# A nanobody against a bacterial GP-PDE domain protein

The nanobody covered a surface of strands and loops, edged by helices, on a bacterial GP-PDE domain-containing protein. This surface offered aromatic side chains, charged groups and exposed backbone.

Target sequence: MHVHVEIKGQSSQLSHQTADLIRKHGMVGEATITSFQIARLQETRANAPELTTGWLVADVTDAVIAQARSLGLSQICPRANRITSELVRRLRAAGFVVRAWGVASEDLMRQVVQSGADGMTVNFPDKLIAYLATSTASRG

Starting nanobody: QVQLVESGGGLVQAGGSLRLSCAASGSISDYYMIGWYRQAPGKQRELVAAIDPFGETEYADSVKGRFTLSRDNAKNTVYLQMNSLKPEDTAVYYCNVEGESSYWGQGTQVTVSS

A model of the two together, with the target as the first chain:
């Protein structure tokens, strides 16, 4: 089971508290810390470098990629409607895990799967599981 | 952990209007997506309207120009203004917030008579 924990606040205490809970529950290696706020990820890298981190962004620019590399982040998480196969290939070649957010519809879900992204957050996981099973069976 | 309570559903004649409200027990501004889905009898649940933290909205093609999503951050409430209602809009409407976890309301019935 892999858990994604988003840090939303401006307090560095949240980064410490979140890391302590993950350690206490033995979830290191099974949890990724995500945030829209780069400062929260900087704090997590300093406080808990053993945890994987992911940056949630609307658009992926060269500056975003450079900053993510500089901080040693594990994931870049684009908005689903910005994701393409070319973007996924570029980000994976740069060493990032790619997970989409904002998957509000089945059409976007299918686009994200077809893009080759490593994952996504959805509010209809049963539909995603069914789609992936059909796609796997067709390749068989 | 957030609880969502929908209100504003009911019976309305075609061409009429309804305003749905979704009151949240906590802050809603921090979720990846917040909005409304609907499920008609015998159909799958589908997106109606959603908004992200940057203010970008998505609407189903079938409701564009008729439905407007808005929010009141001070009240932690999201609204769906539904105008020019059609019988095809008849469904249970669910409020949803999506982040690392997904939370759903219990749903409110909207019935549009011809």
């Amino acid at each position: 089971m892999h858990v994604h924990v988003e840090i939303k606040g401006q307090s560095s205490q949240l980064s410490h508290q979140t890391a302590d809970l993950i350690r206490k529950h033995g979830m290191v290696g099974e949890a990724t810390i995500t945030s829209f706020q780069i400062a929260r990820l900087q704090e997590t890298r300093a406080n808990a470098p053993e945890l994987t981190t992911g940056w949630l962004v609307a658009d992926v620019t060269d500056a975003v990629i450079a900053q993510a590399r500089s901080l040693g982040l594990s994931q870049i998480c684009p908005r689903a409607n910005r994701i393409t196969s070319e973007l996924v290939r570029r980000l994976r070649a740069a060493g990032f895990v790619v997970r989409a957010w904002g998957v509000a519809s089945e059409d976007l879900m299918r686009q994200v799967v077809q893009s080759g992204a490593d994952g996504m957050t959805v509010n209809f996981p049963d539909k995603l599981i069914a789609y992936l099973a059909t796609s796997t069976a067709s390749r068989g | 952990q957030v609880q969502l309570v929908e209100s504003g559903g009911g019976l309305v004649q075609a061409g009429g209007s309804l305003r749905l409200s979704c009151a949240a027990s906590g802050s809603i501004s921090d979720y990846y997506m917040i909005g409304w889905y609907r499920q008609a009898p015998g159909k799958q649940r589908e997106l109606v309207a959603a908004i992200d933290p940057f203010g970008e909205t998505e609407y189903a093609d079938s409701v564009k120009g008729r439905f407007t999503l808005s929010r009141d951050n001070a009240k932690n409430t999201v609204y769906l203004q539904m105008n020019s209602l059609k019988p095809e809009d008849t469904a249970v409407y669910y409020c949803n917030v999506e982040g690392e976890s997904s939370y759903w309301g219990q749903g409110t019935q909207v019935t549009v008579s011809s």

All structures and outcomes here were computed, not measured. Residues are numbered sequentially along each chain, not by an antibody scheme. Substitutions were always in the nanobody, and each step was built on and compared with the reference, the best design so far.

## Step 1: M33I, E98N

Met33 in CDR1 rested on the target's Gly102, while Glu98 in CDR3 touched its Thr121 and Val122 and hydrogen-bonded to the Val122 backbone. The pair was predicted to be severely damaging, and the starting design remained the reference. No reliable binding pose emerged, and the two effects could not be separated.

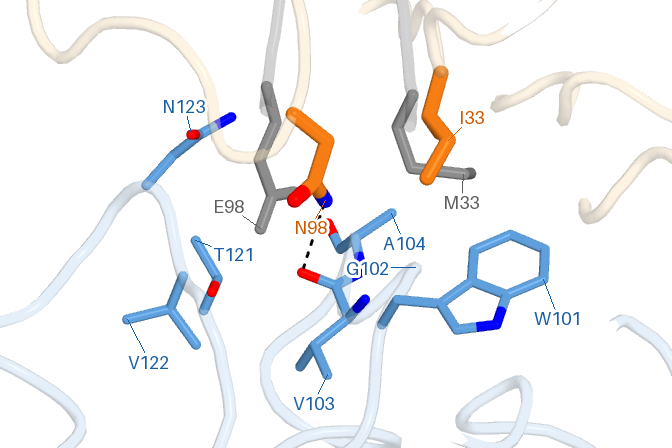
M33I and E98N near the target's Gly102, Thr121 and Val122, with old side chains gray, new ones orange and target residues blue. In every panel, a dashed line is a polar contact in that particular model; only those that persist from model to model count as bonds in the text.

## Step 2: Y32E, P53Y, E98N

Tyr32 lay against the target's Glu6, Phe36, Leu56, Trp101 and Thr121, and Pro53 in CDR2 against its Phe36 and Trp101. Glu98 bonded to the target's Val122 backbone. The variant ranked better and became the reference.

Glu32 kept contact with the target's Phe36 and Trp101 and hydrogen-bonded to its Gly102 backbone. Tyr53 met Phe36, while Asn98 only grazed the surface. Met33 gained contact with the target's Ala104, but Glu56 lost its Arg79 salt bridge and Asn96 its packing on Asn123. The new hydrogen bond and aromatic contact may have outweighed these losses and Glu32's closeness to the target's like-charged Glu6, though no substitution could be credited individually.

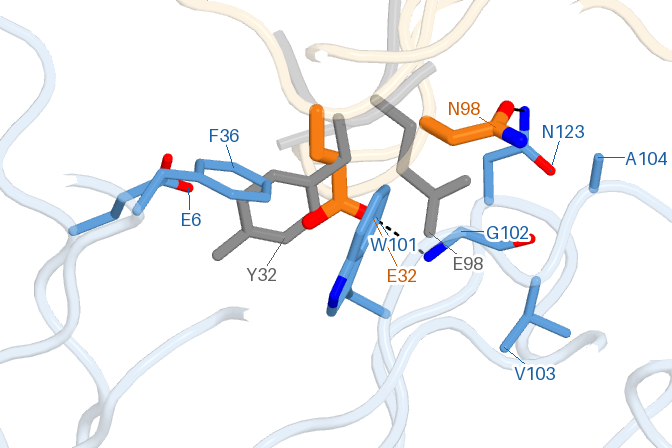
Y32E and E98N with the target's Glu6, Phe36, Trp101, Gly102 and Asn123.

## Step 3: Y31R, E32W

Tyr31 leaned on the target's Lys8, and Glu32 bonded to its Gly102 backbone. Predicted affinity fell sharply, and both substitutions were discarded. The pose became uncertain, perhaps because arginine repelled Lys8 or tryptophan crowded the site.

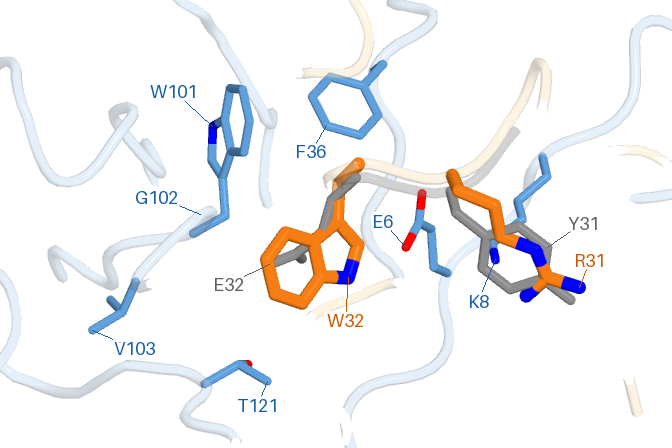
Y31R and E32W near the target's Lys8, Phe36 and Trp101.

## Step 4: E32Y, Y53I, E56Y

Glu32 and Tyr53 shared the target's Phe36, and Glu56 formed a salt bridge with its Arg82. This combination ranked far worse and was dropped. No convincing complex formed. Tyrosine had occupied position 32 at the start, so the lost salt bridge or the lost ring at 53 seemed likelier causes.

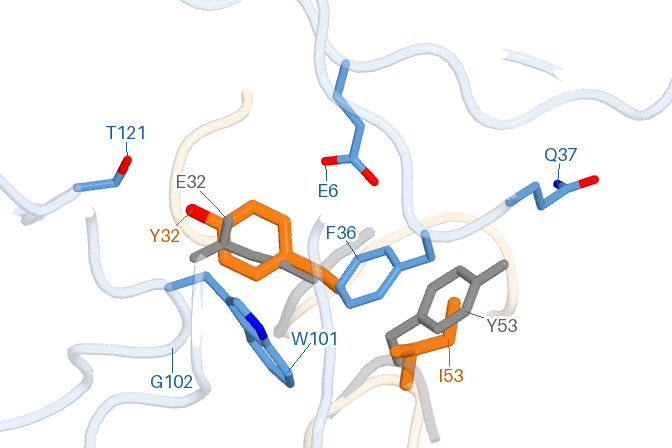
E32Y and Y53I beside the target's Phe36 and Trp101.

## Step 5: E32Q, Y53F, E58P

Glu32 bonded to the target's Gly102, Tyr53 touched its Phe36, and Glu58 paired with its Arg79. The set was predicted to be strongly deleterious, leaving the reference unchanged. The model gave no dependable pose. Proline, the least conservative replacement, removed a charge and may have distorted the nanobody's backbone.

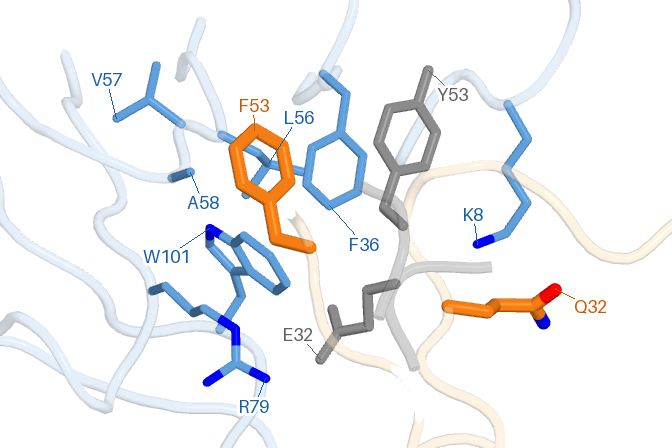
E32Q and Y53F, overlaid on the earlier pose, near the target's Phe36 and Trp101.

## Step 6: E32A, D52F, F54W

Glu32, Asp52 and Phe54 all touched the target's Trp101. Asp52 also made a salt bridge with its Arg79, and Phe54 reached its Phe36 and Ala58. The variant ranked much worse and was set aside. Its placement was unresolved, plausibly because polar anchors disappeared while bulk was added.

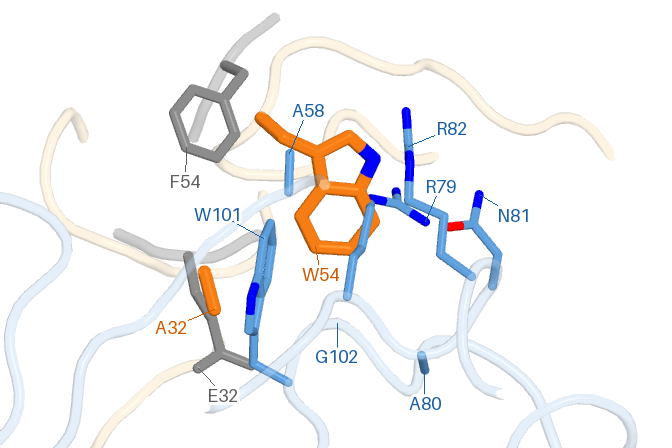
E32A and F54W, overlaid on the earlier pose, near the target's Ala58, Arg79 and Trp101.

## Step 7: S102N

Ser102 in CDR3 only brushed the target's Asn123 and Pro125. The substitution was predicted to be neutral and was not retained. Asn102 settled against Pro125, while Met33 lost contact with the target's Ala104, suggesting an even trade.

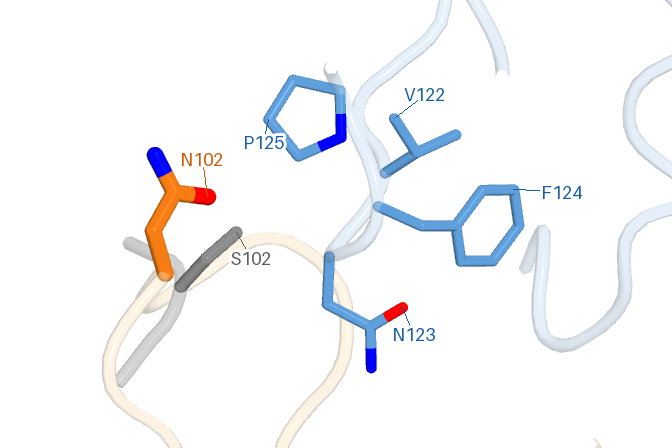
S102N beside the target's Asn123 and Pro125.

## Step 8: F54R

Phe54 sat among the target's Phe36, Ala58 and Trp101. With arginine there, predicted affinity dropped steeply, so phenylalanine stayed. No credible pose remained. This lone substitution suggested that the nonpolar patch, close to the target's own arginines, suited a ring much better than a positive charge.

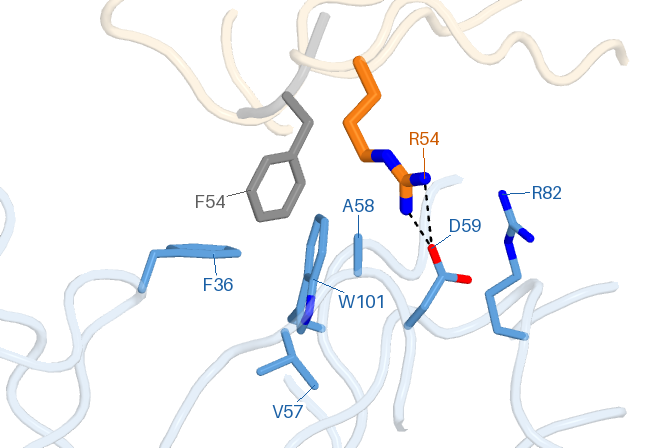
F54R near the target's Phe36, Ala58, Arg82 and Trp101.

## Step 9: M33F, D52R, Y53D

Met33 covered the target's Gly102 and Ala104, Asp52 paired with its Arg79, and Tyr53 met its Phe36. The trio was predicted to be highly damaging and was rejected. The nanobody had no well-defined position. Reversing the charge facing Arg79 was one plausible cause, and putting an acid against Phe36 another.

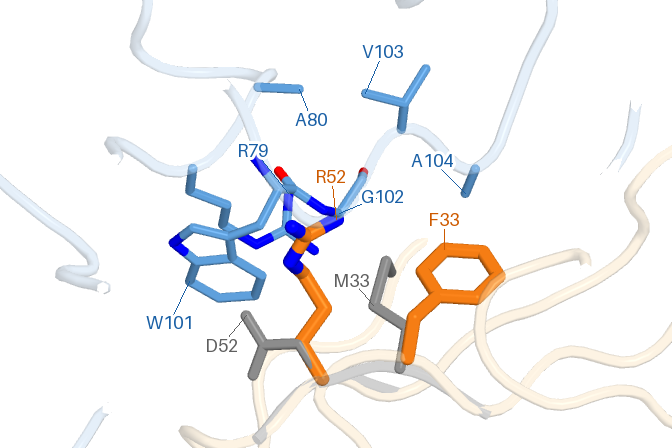
M33F and D52R, overlaid on the earlier pose, near the target's Arg79, Gly102 and Ala104.

## Step 10: Y53I, E58D

Tyr53 contacted the target's Phe36, and Glu58 reached its Arg79. The design ranked far below the reference, which stood. The complex could not be modelled reliably. Although both replacements kept their general character, they may have been too short for their partners.

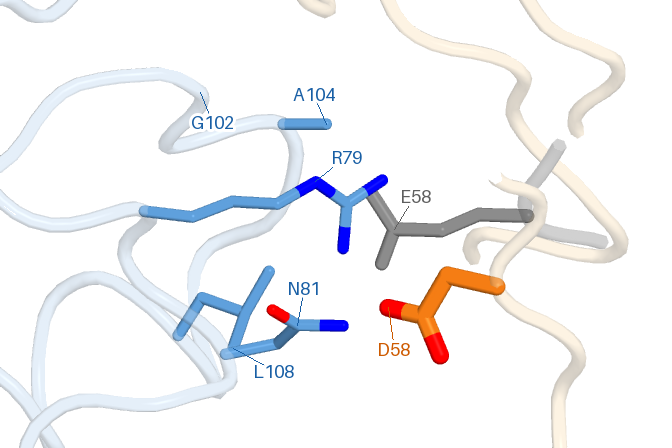
E58D near the target's Arg79 and Asn81.

## Step 11: E32K, D52S, Y53F

Glu32 lay near the target's Glu6 and bonded to its Gly102, Asp52 engaged its Arg79, and Tyr53 touched its Phe36. Predicted affinity fell heavily, and nothing was carried forward. No trustworthy pose appeared. Lysine might have complemented Glu6, but any benefit was apparently outweighed, possibly by the loss of both acids' polar contacts.

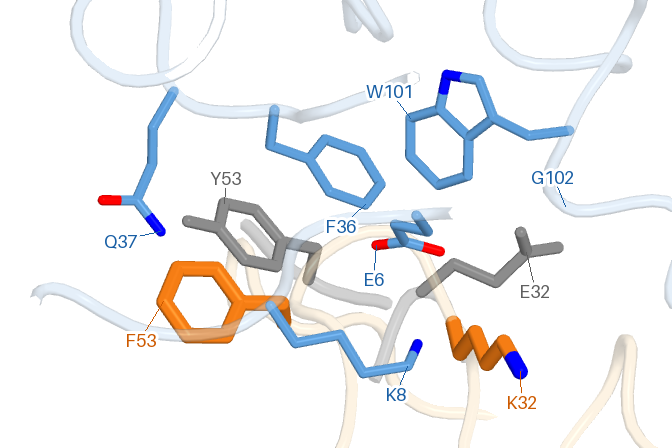
E32K and Y53F, overlaid on the earlier pose, near the target's Glu6, Phe36 and Gly102.

## Step 12: M33I, I34V

Met33 lay over the target's Gly102 and Ala104, while Ile34 made no consistent contact. The pair was predicted to be beneficial and gave the new reference.

Ile33 touched the same residues and Val34 still made no lasting contact, so the contacts did not explain the gain. M33I and E98N, heavily penalized together in step 1, now coexisted, suggesting that their effects depended on the surrounding residues.

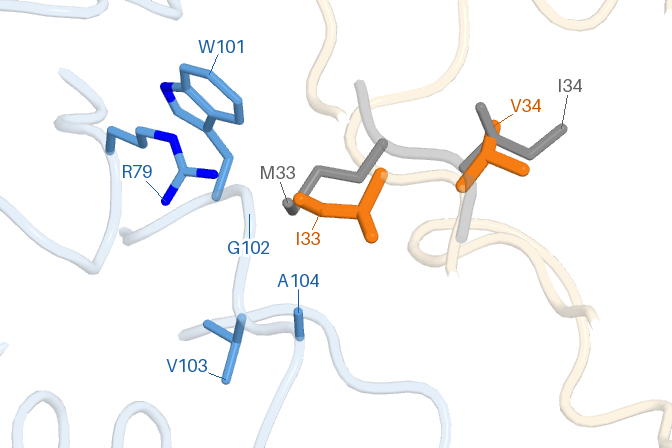
M33I and I34V with the target's Trp101, Gly102 and Ala104.

## Step 13: E56N, N98T, G99S

Glu56 now bridged the target's Arg79 and Arg82, while Asn98 and Gly99 skimmed the region around its Thr121. The variant ranked far worse and was abandoned. Its pose was indeterminate. Neutralizing Glu56 could explain this, as could restricting CDR3 by replacing glycine.

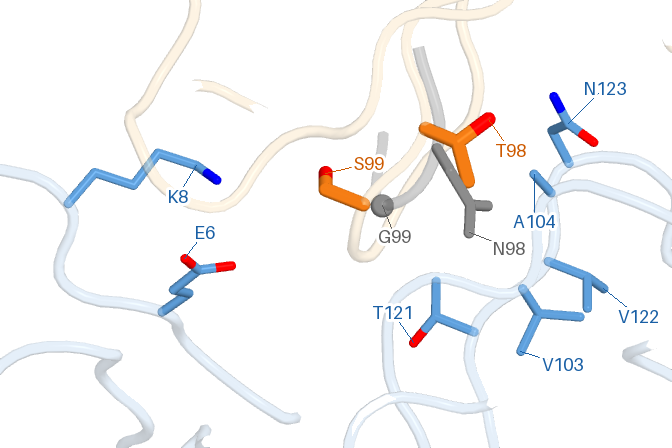
N98T and G99S, overlaid on the earlier pose, near the target's Thr121, Val122 and Asn123.

## Step 14: D30W

Asp30 in CDR1 rested against the target's Lys8 and hydrogen-bonded to it through the nanobody backbone. Tryptophan was predicted to be very deleterious, and aspartate was kept. No clear binding mode survived, suggesting that a small acid suited this lysine better than a bulky ring.

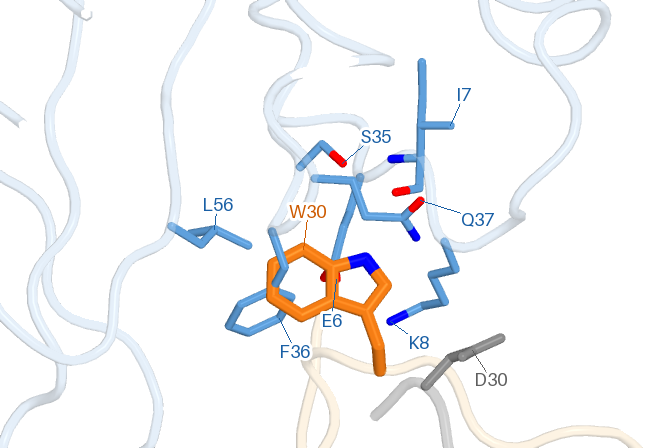
D30W, overlaid on the earlier pose, near the target's Lys8 and Phe36.

## Step 15: D30G, I33N, F54L

Asp30 touched the target's Lys8, Ile33 its Gly102 and Ala104, and Phe54 its Phe36, Ala58 and Trp101. Predicted affinity declined greatly, so the reference held. The pose was unreliable, perhaps because packing was weakened at several sites at once.

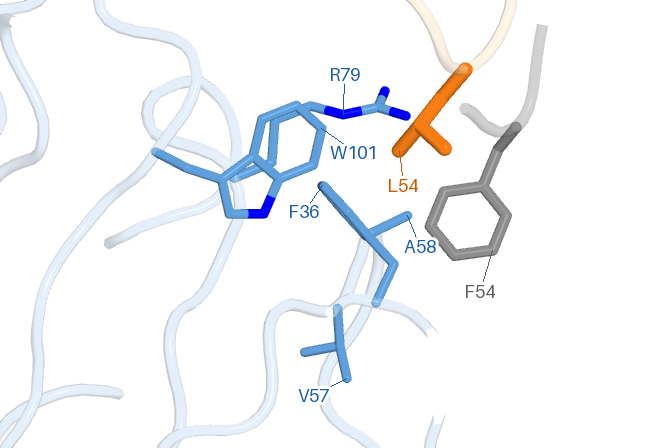
F54L among the target's Phe36, Ala58 and Trp101.

## Step 16: E100G

Glu100 in CDR3 had no persistent contact with the target in the reference. Glycine was predicted to be advantageous, and this variant became the reference.

Gly100 lightly touched the target's Glu6, Lys8 and Thr121. Tyr53 gained contact with the target's Trp101, and framework Gln44 and Arg45 regained its Lys127. Glu58 lost its salt bridge to the target's Arg79, and Asp52 its packing there. Removing an unpaired acid near Glu6, or making the loop more flexible, may have let the nanobody seat better.

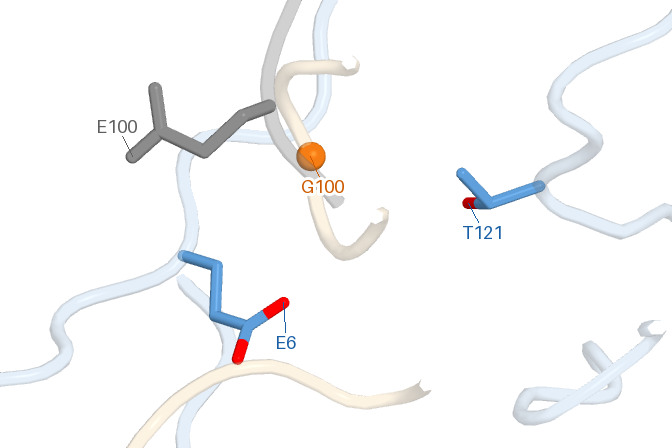
E100G near the target's Glu6 and Thr121, with the old binder overlaid on the new pose.

## Step 17: E32Q, F54P, E56D

Glu32 bonded to the target's Gly102, Phe54 contacted its Phe36, Ala58, Arg79 and Trp101, and Glu56 bridged its Arg79 and Arg82. The combination ranked much worse and was not adopted. No firm pose was found. Proline removed a well-packed ring and may have bent CDR2, although the other substitutions could have contributed.

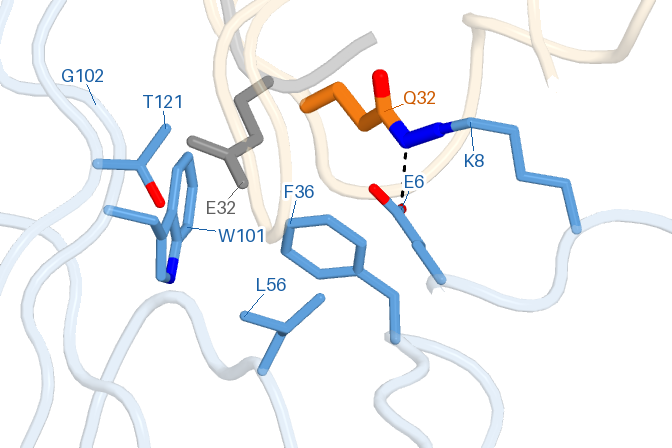
E32Q near the target's Glu6, Trp101 and Gly102.

## Step 18: Y53I, E56D, E58D

Tyr53 lay on the target's Phe36 and Trp101, Glu56 paired with its Arg79 and Arg82, and Glu58 hydrogen-bonded to its Ser105. These substitutions were predicted to be severely damaging, and the reference was retained.

Ile53 kept both aromatic partners, but Asp56 reached only Arg82, and Asp58 lost the Ser105 bond. Tyr31 and Trp104 also lost their packing on the target's Lys8 and Asn123, respectively. The shorter acids probably could not span the same distances.

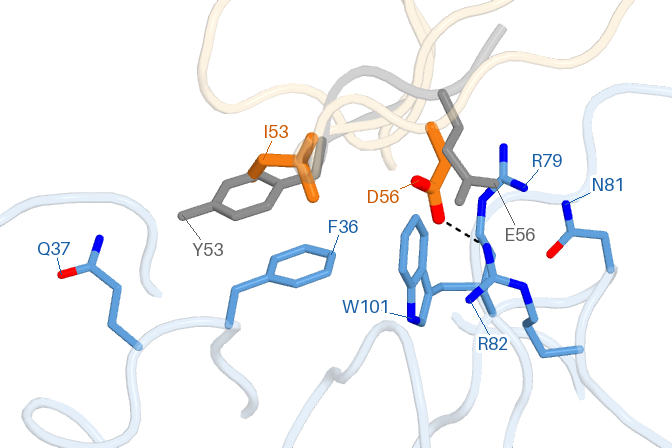
Y53I and E56D with the target's Phe36, Arg79, Arg82 and Trp101.

## What the target wants from a binder

The best design came from step 16 and carried Y32E, M33I, I34V, P53Y, E98N and E100G. It ranked far better than the start, with a confidently predicted interface.

Final nanobody: QVQLVESGGGLVQAGGSLRLSCAASGSISDYEIVGWYRQAPGKQRELVAAIDYFGETEYADSVKGRFTLSRDNAKNTVYLQMNSLKPEDTAVYYCNVNGGSSYWGQGTQVTVSS

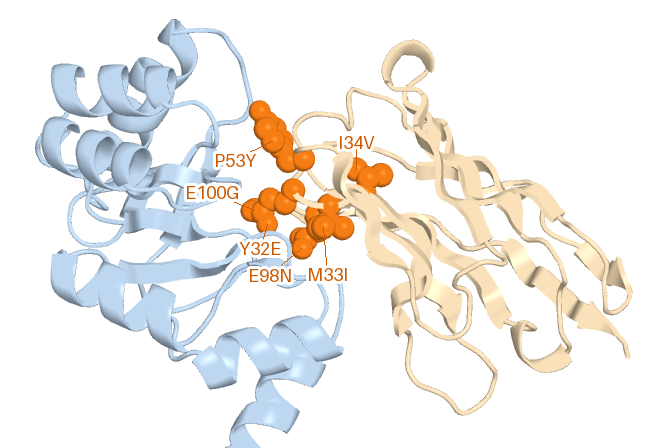
The final complex, with the target pale blue, the nanobody pale orange and side chains differing from the start as orange spheres.

The predictions favored aromatic residues at binder positions 53 and 54 against the target's Phe36 and Trp101, flanked by Asp52 and the longer Glu56 facing its Arg79 and Arg82. In CDR1, they favored Asp30 and Tyr31 at the target's Lys8, Glu32 bonding to its Gly102 backbone, and aliphatic Ile33 over its Gly102 and Ala104. Polar Tyr37 and Asn96 engaged the target's Asn123, and other framework residues reached its Ala104 and Lys127, though these binder positions were never varied.

Single substitutions gave the clearest predicted preferences: glycine over glutamate at 100, no arginine at 54 and no tryptophan at 30. Evidence from combinations was less certain, but argued against shortening or removing the CDR2 acids and against proline at 54 or 58.